The target is large ribosomal subunit protein eL30 from a Hadesarchaea archaeon.

Target sequence: MGVAEEIRRAAETGQVVVGSRQTLKLLKLGRGKLVLVSSNCPQELKERVEHYCKLAGIKLYSYPGTGIELGVVMGKPYPVSLATVLDPGDSRLLSIVSE

Starting minibinder sequence: MLEEKIEELAEKIESKFKDQGKIILRLLKKAREEGDEEAEEEYIDALFEVYFERQDLFDFLDELLEKGDYEKVIEVLESMEDAFAELEEKAEEQ

Predicted structure:
Amino acid sequence: MGVAEEIRRAAETGQVVVGSRQTLKLLKLGRGKLVLVSSNCPQELKERVEHYCKLAGIKLYSYPGTGIELGVVMGKPYPVSLATVLDPGDSRLLSIVSE
Amino acid sequence: MLEEKIEELAEKIESKFKDQGKIILRLLKKAREEGDEEAEEEYIDALFEVYFERQDLFDFLDELLEKGDYEKVIEVLESMEDAFAELEEKAEEQ
Repeated sequence: MGVAEEIRRAAETGQVVVGSRQTLKLLKLGRGKLVLVSSNCPQELKERVEHYCKLAGIKLYSYPGTGIELGVVMGKPYPVSLATVLDPGDSRLLSIVSE
Repeated sequence: MLEEKIEELAEKIESKFKDQGKIILRLLKKAREEGDEEAEEEYIDALFEVYFERQDLFDFLDELLEKGDYEKVIEVLESMEDAFAELEEKAEEQ
């Protein structure tokens, strides 16, 4: 059991929006249950996302892999540095990262 | 010898980033032709993500090269090769 496996399950069975611009847009609207951030997300962008997450009461999880690795985990053919979980689907992602 | 290997790997990785850019541009073009605005926004973000990944990698490699840690540079480049292979598998499944 691992966070990567639960991220993949959320992407397959739930609703996960990828991309930095889309994530910031959702956070400014106060939408999202969890934000995933790659280990190499640009620092200025990560700080902005952390700020909005705190204001909206949305949890943030720092995935220990790069954006390329996170993209692979999510089944995307391109890198992902930021993603917003709107619906965890069948995954246990929200409970695993809430600890 | 290490420098030649590094140069070869770095060129391969640069080519992989260029290939990623081309794939995303084709997807973006198709999304615009089909009027799929949600996909269009995702692919625009994907172009930024590829740019960030390339910049981050080569900045890190430059730091390692300045320290003379050539074996670590090779390690990082080979790890990136593996990561791109996995991304390419996902692209082919679609």

Every structure and every effect on binding described here comes from computation, not from experiment.

## Mutant 1

In the starting design, our first reference, binder Q20 hydrogen-bonds to the backbone of target P77. Binder E42 lies against target V18 and Y78, hydrogen-bonds to Y78 and forms a salt bridge with K76. With Q20->A/E42->D, is binding tightened or loosened?

Greatly loosened, by the look of the prediction, which finds no reliable pose. Alanine cannot make glutamine's side-chain hydrogen bond, and aspartate may be too short to reach E42's partners.

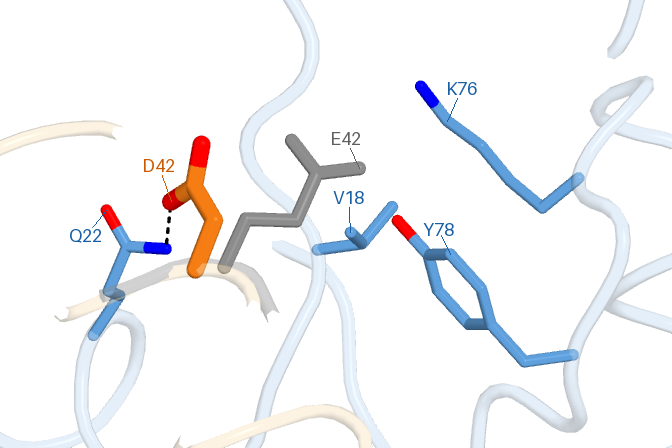
Binder E42->D near target V18, K76 and Y78, with the old side chain gray, the new one orange and target residues blue. Here and below, any dashes link polar atoms that lie close in one sampled model; the discussion ignores those that don't recur across predictions.

## Mutant 2

Binder I44 grazes target R21, A83 grazes I68 and V72, and K90 rests on G75. Would the I44->L/A83->Y/K90->W mutant bind less well than the reference?

No, it is predicted to bind far better, and it becomes the reference. Y83 packs against target I68 and V72, and W90 against P77, while L44 makes no lasting contact. Binder F52 gains contact with target N40, although E41 and F48 lose R21, and E49 loses its bond to the S20 backbone. The aromatic rings plausibly cover more nonpolar surface, but no single mutation can be credited.

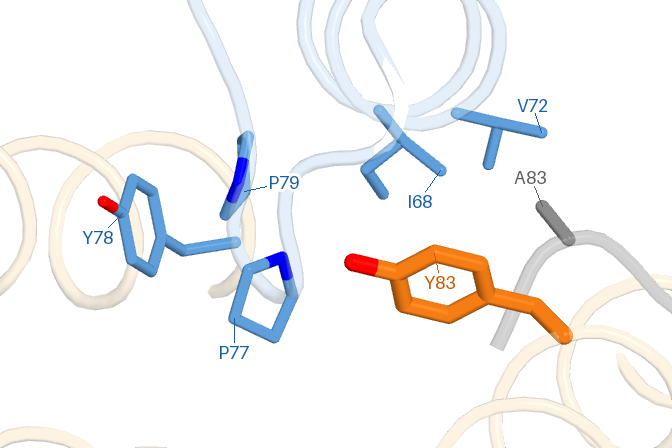
Binder A83->Y near target I68, V72 and P77.

## Mutant 3

Binder E38 just brushes target Q22, while E49, in helix 2, packs against P79 and S81 and hydrogen-bonds to S81. How does E38->Q/E49->P rate as a modification?

Very harmful to binding, the prediction suggests. Q38 has no persistent partner, and P49 keeps only P79. Proline cannot hydrogen-bond through its side chain and may also distort the helix.

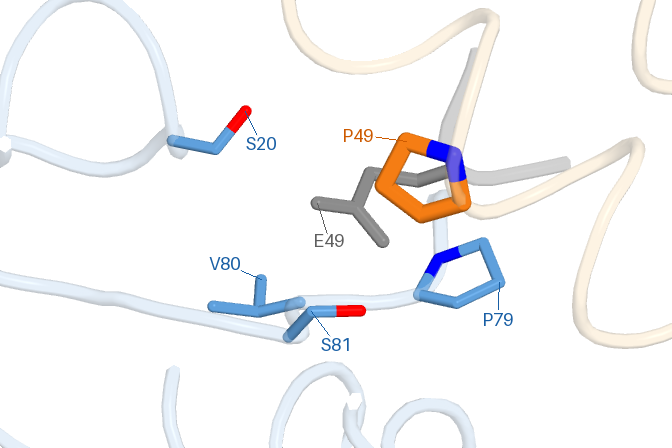
Binder E49->P near target P79, V80 and S81.

## Mutant 4

Binder A46 sits against target Y78, and F52 against N40 and P42. Does A46->L/F52->M make the binder stick better?

No, predicted binding is much worse, with no dependable placement on the target. Leucine may crowd a space that suits alanine, or flexible methionine may be a poor substitute for a ring.

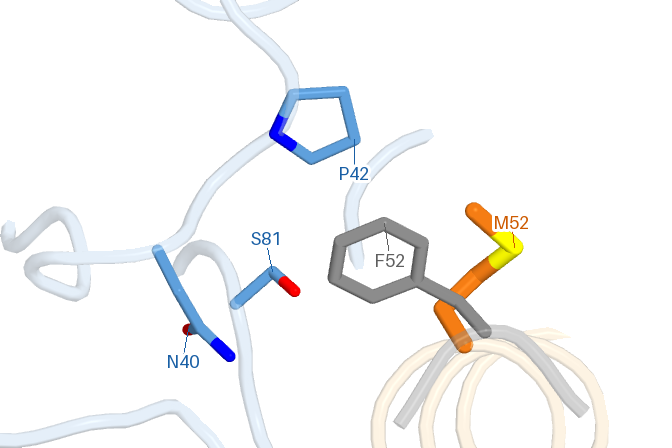
Binder F52->M, overlaid on the reference pose, near target N40 and P42.

## Mutant 5

Binder Y43 contacts target Y78, E49 contacts P79 and S81, and Y83 covers I68 and V72. What does Y43->M/E49->R/Y83->F do to binding?

It sharply weakens predicted binding, and the pose becomes uncertain. Long, positive arginine may fit badly beside the target's P79 loop, though losing the ring at 43 or the hydroxyl at 83 could also matter.

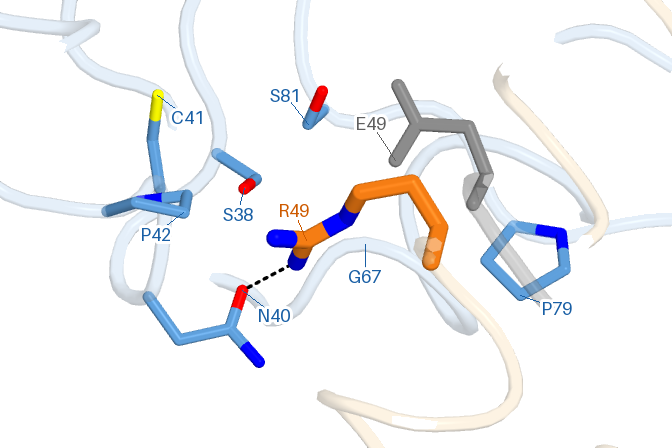
Binder E49->R near target N40, P79 and S81.

## Mutant 6

Binder Q20 bonds to target P77, and E42 to K76 and Y78. Binder D45 lies against target G19 and R21, hydrogen-bonds to the R21 and Q22 backbone and pairs with R21's charge. Does Q20->R/E42->M/D45->E tighten or loosen binding?

It appears to loosen it severely, leaving no trustworthy modelled pose. Methionine cannot supply E42's polar bonds, and the longer side chains at 20 and 45 may overshoot their backbone partners.

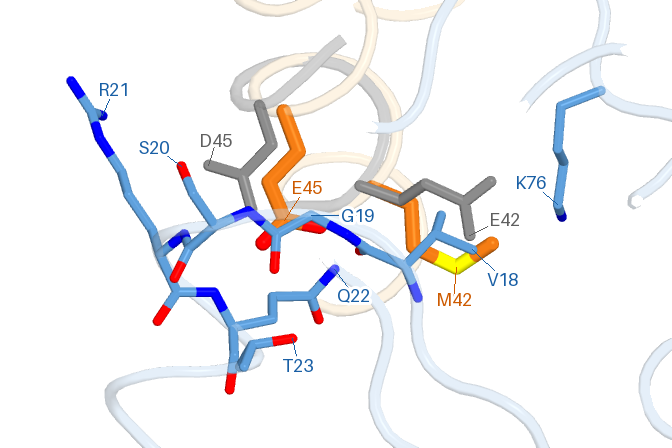
Binder E42->M/D45->E, overlaid on the reference pose, near target G19, R21, Q22 and K76.

## Mutant 7

Binder I24, in helix 1, packs against target Y78, and E49 hydrogen-bonds to S81 beside P79. Would I24->N/E49->Y bind less well than the reference?

Yes, far less well by prediction, and in a different pose. N24 makes no lasting contact, while Y49 touches target S20, L24, L45, V49 and L82 and bonds to the L45 backbone. Tyrosine may be too bulky for the original site, and its new contacts apparently do not compensate.

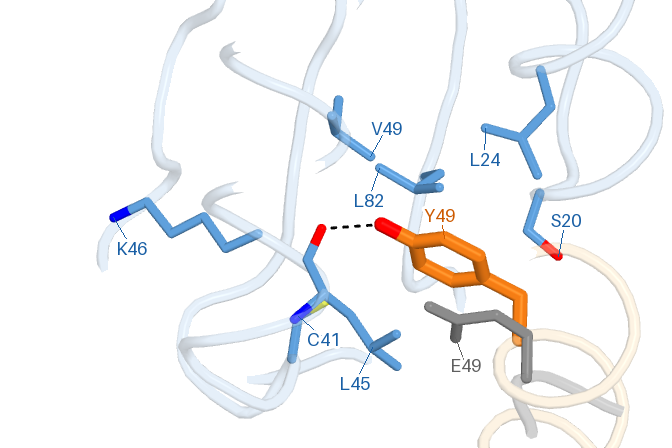
Binder E49->Y near target S20, L24, L45, V49 and L82, with the old binder overlaid on the new pose.

## Mutant 8

Binder I24 touches target Y78, D45 grips the start of the helix at R21, and F52 rests on N40 and P42. How does I24->D/D45->E/F52->Q rate?

Most likely very harmful, as no credible complex is predicted. Two nonpolar contacts turn polar, and glutamate keeps D45's charge but perhaps not its fit.

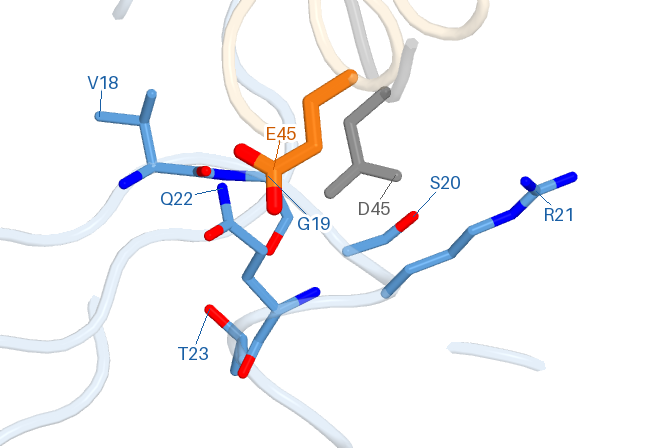
Binder D45->E, overlaid on the reference pose, near target G19, S20, R21 and Q22.

## Mutant 9

Binder I24 meets target Y78, L27 has no regular partner, and E49 engages P79 and S81. Does I24->L/L27->E/E49->T help the binder stick?

No, it makes predicted binding worse. L24 still meets target Y78, and E27 remains unengaged. T49 touches P79 and V80 but no longer bonds to S81, and binder D45 loses its packing and salt bridge with R21. Those lost polar links are a plausible cause.

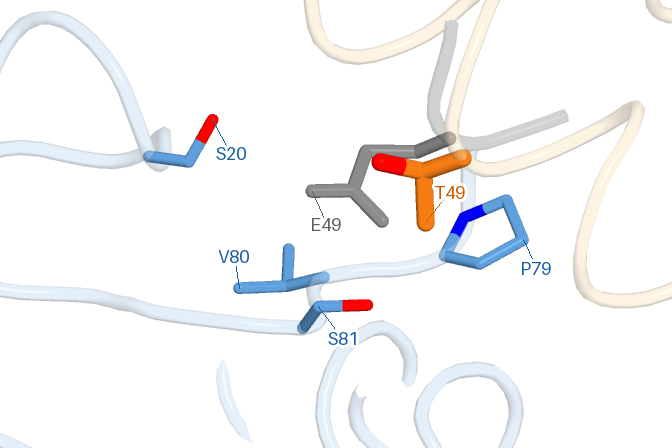
Binder E49->T near target P79, V80 and S81.

## Mutant 10

Binder Q20 bonds to the target's P77 backbone, E41 lies against Q22, and D59 has no consistent contact. What does Q20->M/E41->L/D59->A do to binding?

It weakens computed binding greatly. M20 packs against target Y78, L41 keeps Q22, A59 stays free, and binder E49 picks up V80. Losing the P77 hydrogen bond may contribute, as may removing two acids opposite a partly basic surface.

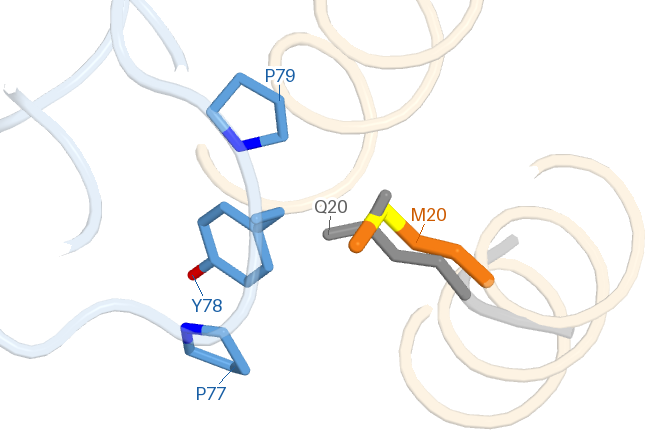
Binder Q20->M near target P77, Y78 and P79.

## Mutant 11

Binder I24 contacts target Y78, and F52 contacts N40 and P42. Binder E53 hydrogen-bonds to target N40 and the G67 backbone while lying along G67, I68 and P79. With I24->R/F52->L/E53->D, is binding tighter or looser?

Much looser, it seems, and the modelled pose is unreliable. Aspartate may be unable to span N40 and G67, while arginine brings charge to a nonpolar contact.

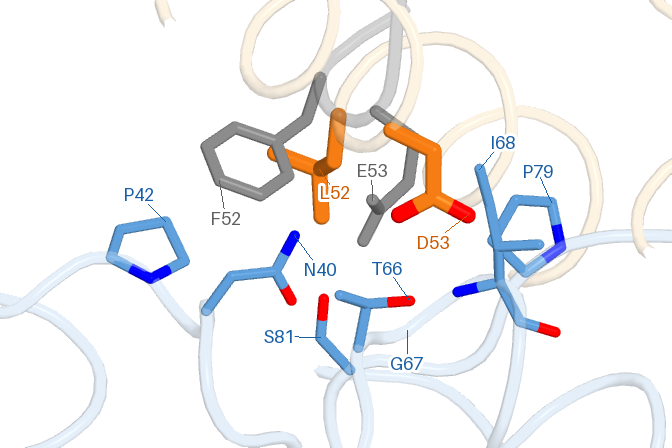
Binder F52->L/E53->D, overlaid on the reference pose, near target N40, P42, G67 and I68.

## Mutant 12

Binder Q20 bonds to target P77, A46 sits against Y78, and V50 lightly touches Y78 and P79. Would Q20->E/A46->L/V50->A bind less well than the reference?

Yes, it is expected to bind far less well, with no convincing pose. Glutamate lacks the amide that can donate a hydrogen bond to a backbone carbonyl. A46->L also appears in mutant 4, so crowding is again a suspect.

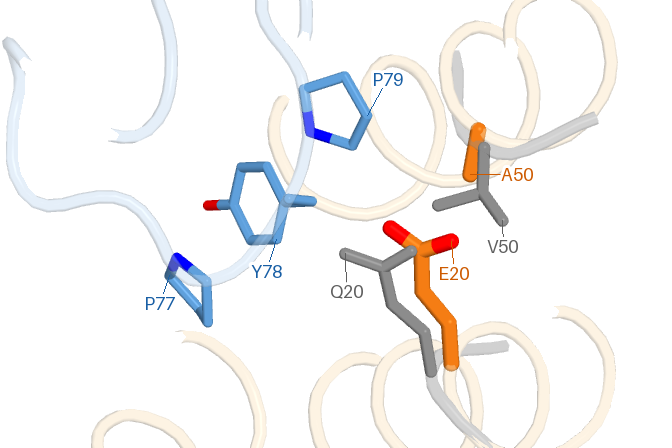
Binder Q20->E/V50->A, overlaid on the reference pose, near target P77, Y78 and P79.

## Mutant 13

Binder F17 skims target I68, E42 engages V18, K76 and Y78, and L87 rests on P77. How does F17->L/E42->Y/L87->A rate as a modification?

Very harmful, judging by a prediction that gives no firm placement. Tyrosine cannot form the K76 salt bridge, and the smaller residues at 17 and 87 probably cover less of the target.

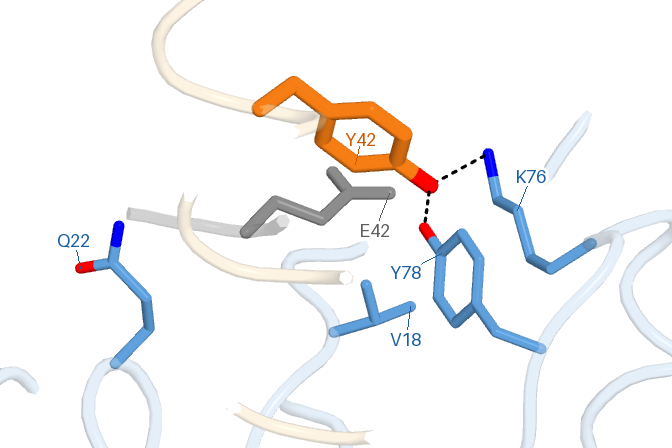
Binder E42->Y near target V18, K76 and Y78.

## Mutant 14

Binder Q20 bonds to target P77, and Y83 covers I68 and V72. Does Q20->M/Y83->N make the binder stick better?

No, predicted binding is far worse. M20 touches target Y78 and P79, and N83 still meets I68 and V72. Binder F17 gains I68, and E86 and L87 gain V72, but D45 loses its R21 salt bridge. Small, polar asparagine probably covers this hydrophobic patch poorly, and the P77 hydrogen bond is gone again.

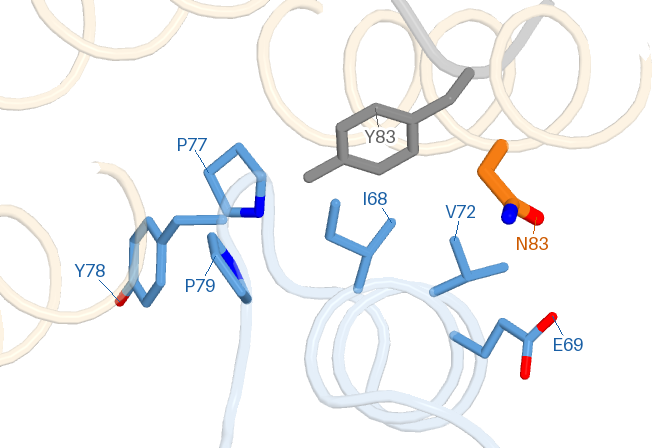
Binder Y83->N near target I68, V72 and P77.

## Mutant 15

Binder F52 lies against target N40 and P42, and L87 against P77. What does F52->H/L87->I do to binding?

It strengthens predicted binding, and this mutant becomes the reference. H52 keeps target P42 and hydrogen-bonds to the N40 backbone, while I87 keeps P77. Histidine offers both a flat ring and polar nitrogens, which may suit this spot, though isoleucine's share cannot be separated.

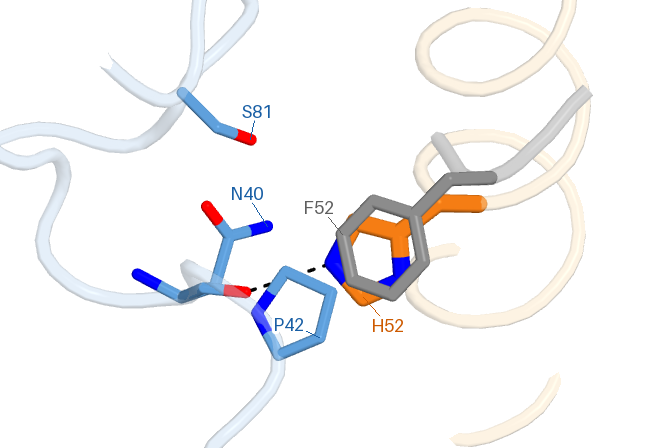
Binder F52->H near target N40, P42 and S81.

## Mutant 16

Binder D45 now lies against target G19 and R21, bonding to the S20 side chain and the S20 and R21 backbone. Binder F48 has no stable contact, and E49 packs against target P79 and S81, bonding to S81's side chain and backbone. Does D45->V/F48->L/E49->D tighten or loosen binding?

It loosens it drastically, by the look of the model, which settles on no clear pose. Valine cannot accept D45's hydrogen bonds, and aspartate may not reproduce those of E49.

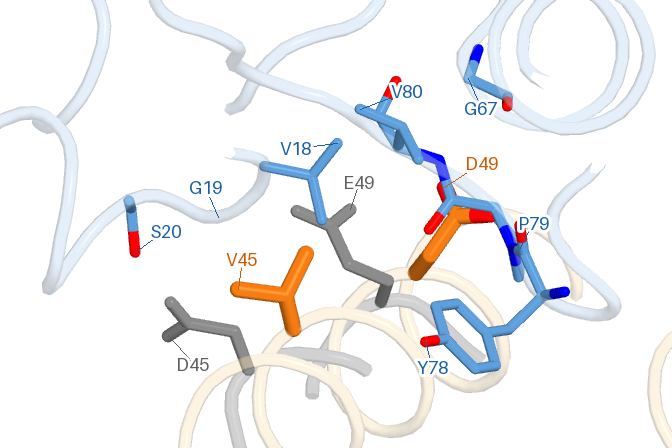
Binder D45->V/E49->D, overlaid on the reference pose, near target G19, S20 and P79.

## Mutant 17

Binder F48 is still without a steady partner, and E49 still holds target P79 and S81. Would F48->E/E49->N bind less well than the reference?

No, it is predicted to bind better, and it takes over as the reference. E48 forms a salt bridge with target R21. N49 keeps the P79 packing and an S81 hydrogen bond, and adds a bond to the P79 backbone. Binder E38 gains target Q22, while E41 shifts from Q22 to R21. Either mutation could help: one complements a positive charge, and the other can donate a hydrogen bond, as glutamate and aspartate normally cannot.

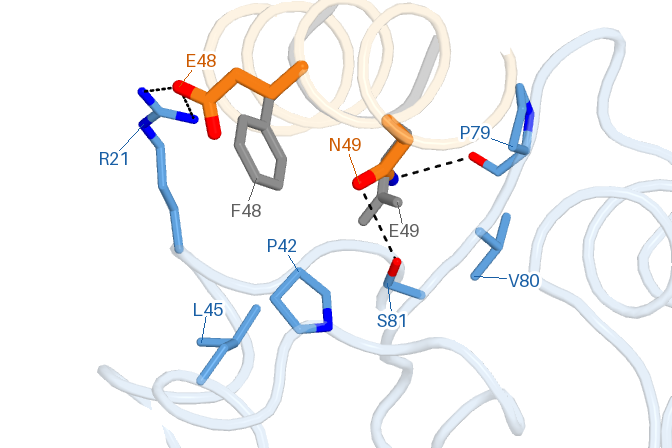
Binder F48->E/E49->N near target R21, P79 and S81.

## Mutant 18

Binder L27 only grazes target Y78, whereas E42 contacts V18 and bonds to K76 and Y78. How does L27->Q/E42->D rate?

Most likely very harmful, with no reliable complex predicted. E42->D also features in mutant 1, which suggests that glutamate's reach matters, although it is never tested alone.

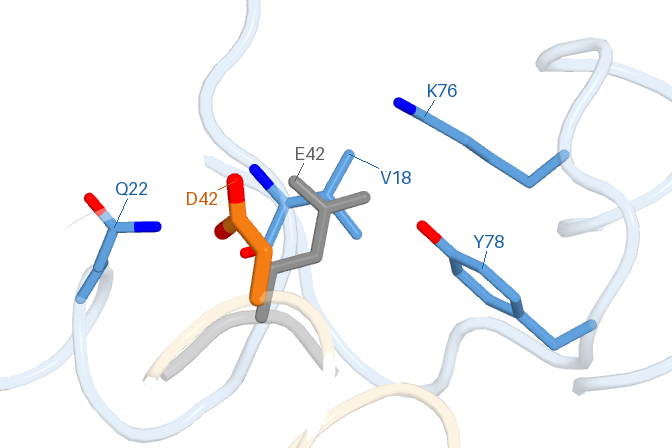
Binder E42->D, overlaid on the reference pose, near target V18, K76 and Y78.

## What does this target want from a binder?

The best design is mutant 17, carrying I44->L/F48->E/E49->N/F52->H/A83->Y/L87->I/K90->W. It has a confidently modelled interface and is predicted to bind far better than the starting design.

Final sequence: MLEEKIEELAEKIESKFKDQGKIILRLLKKAREEGDEEAEEEYLDALENVYHERQDLFDFLDELLEKGDYEKVIEVLESMEDYFAEIEEWAEEQ

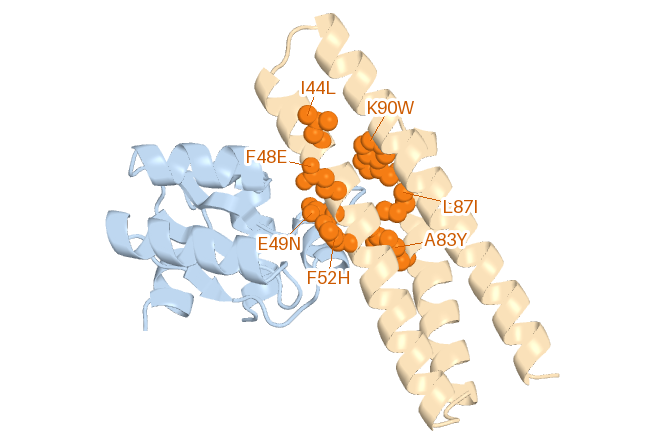
The final complex, with the target pale blue, the binder pale orange and side chains that differ from the start as orange spheres.

Because the mutations come in groups, individual preferences are inferences. Along binder helix 2, the predictions favor well-fitted polar residues: glutamate at 42 for target K76 and Y78, aspartate at 45 for S20 and R21, and glutamate at 53 for N40 and G67. They also favor glutamate at 48 for R21 together with asparagine at 49 for P79 and S81. Histidine at 52 accompanies a gain, though its contacts are not evident in the final model.

Around the target's nonpolar surface, the predictions favor binder I24, Y43 and a small A46 against Y78, with Q20 bonding to the P77 backbone. Helix 3 does best with hydrophobic cover: Y83 over target I68 and V72, and I87 and W90 over P77.

They disfavor replacing binder Q20, changing the length of the acids at 42, 45 and 53, enlarging A46, making 24 polar, shrinking Y83, or putting proline or a bulky residue at 49.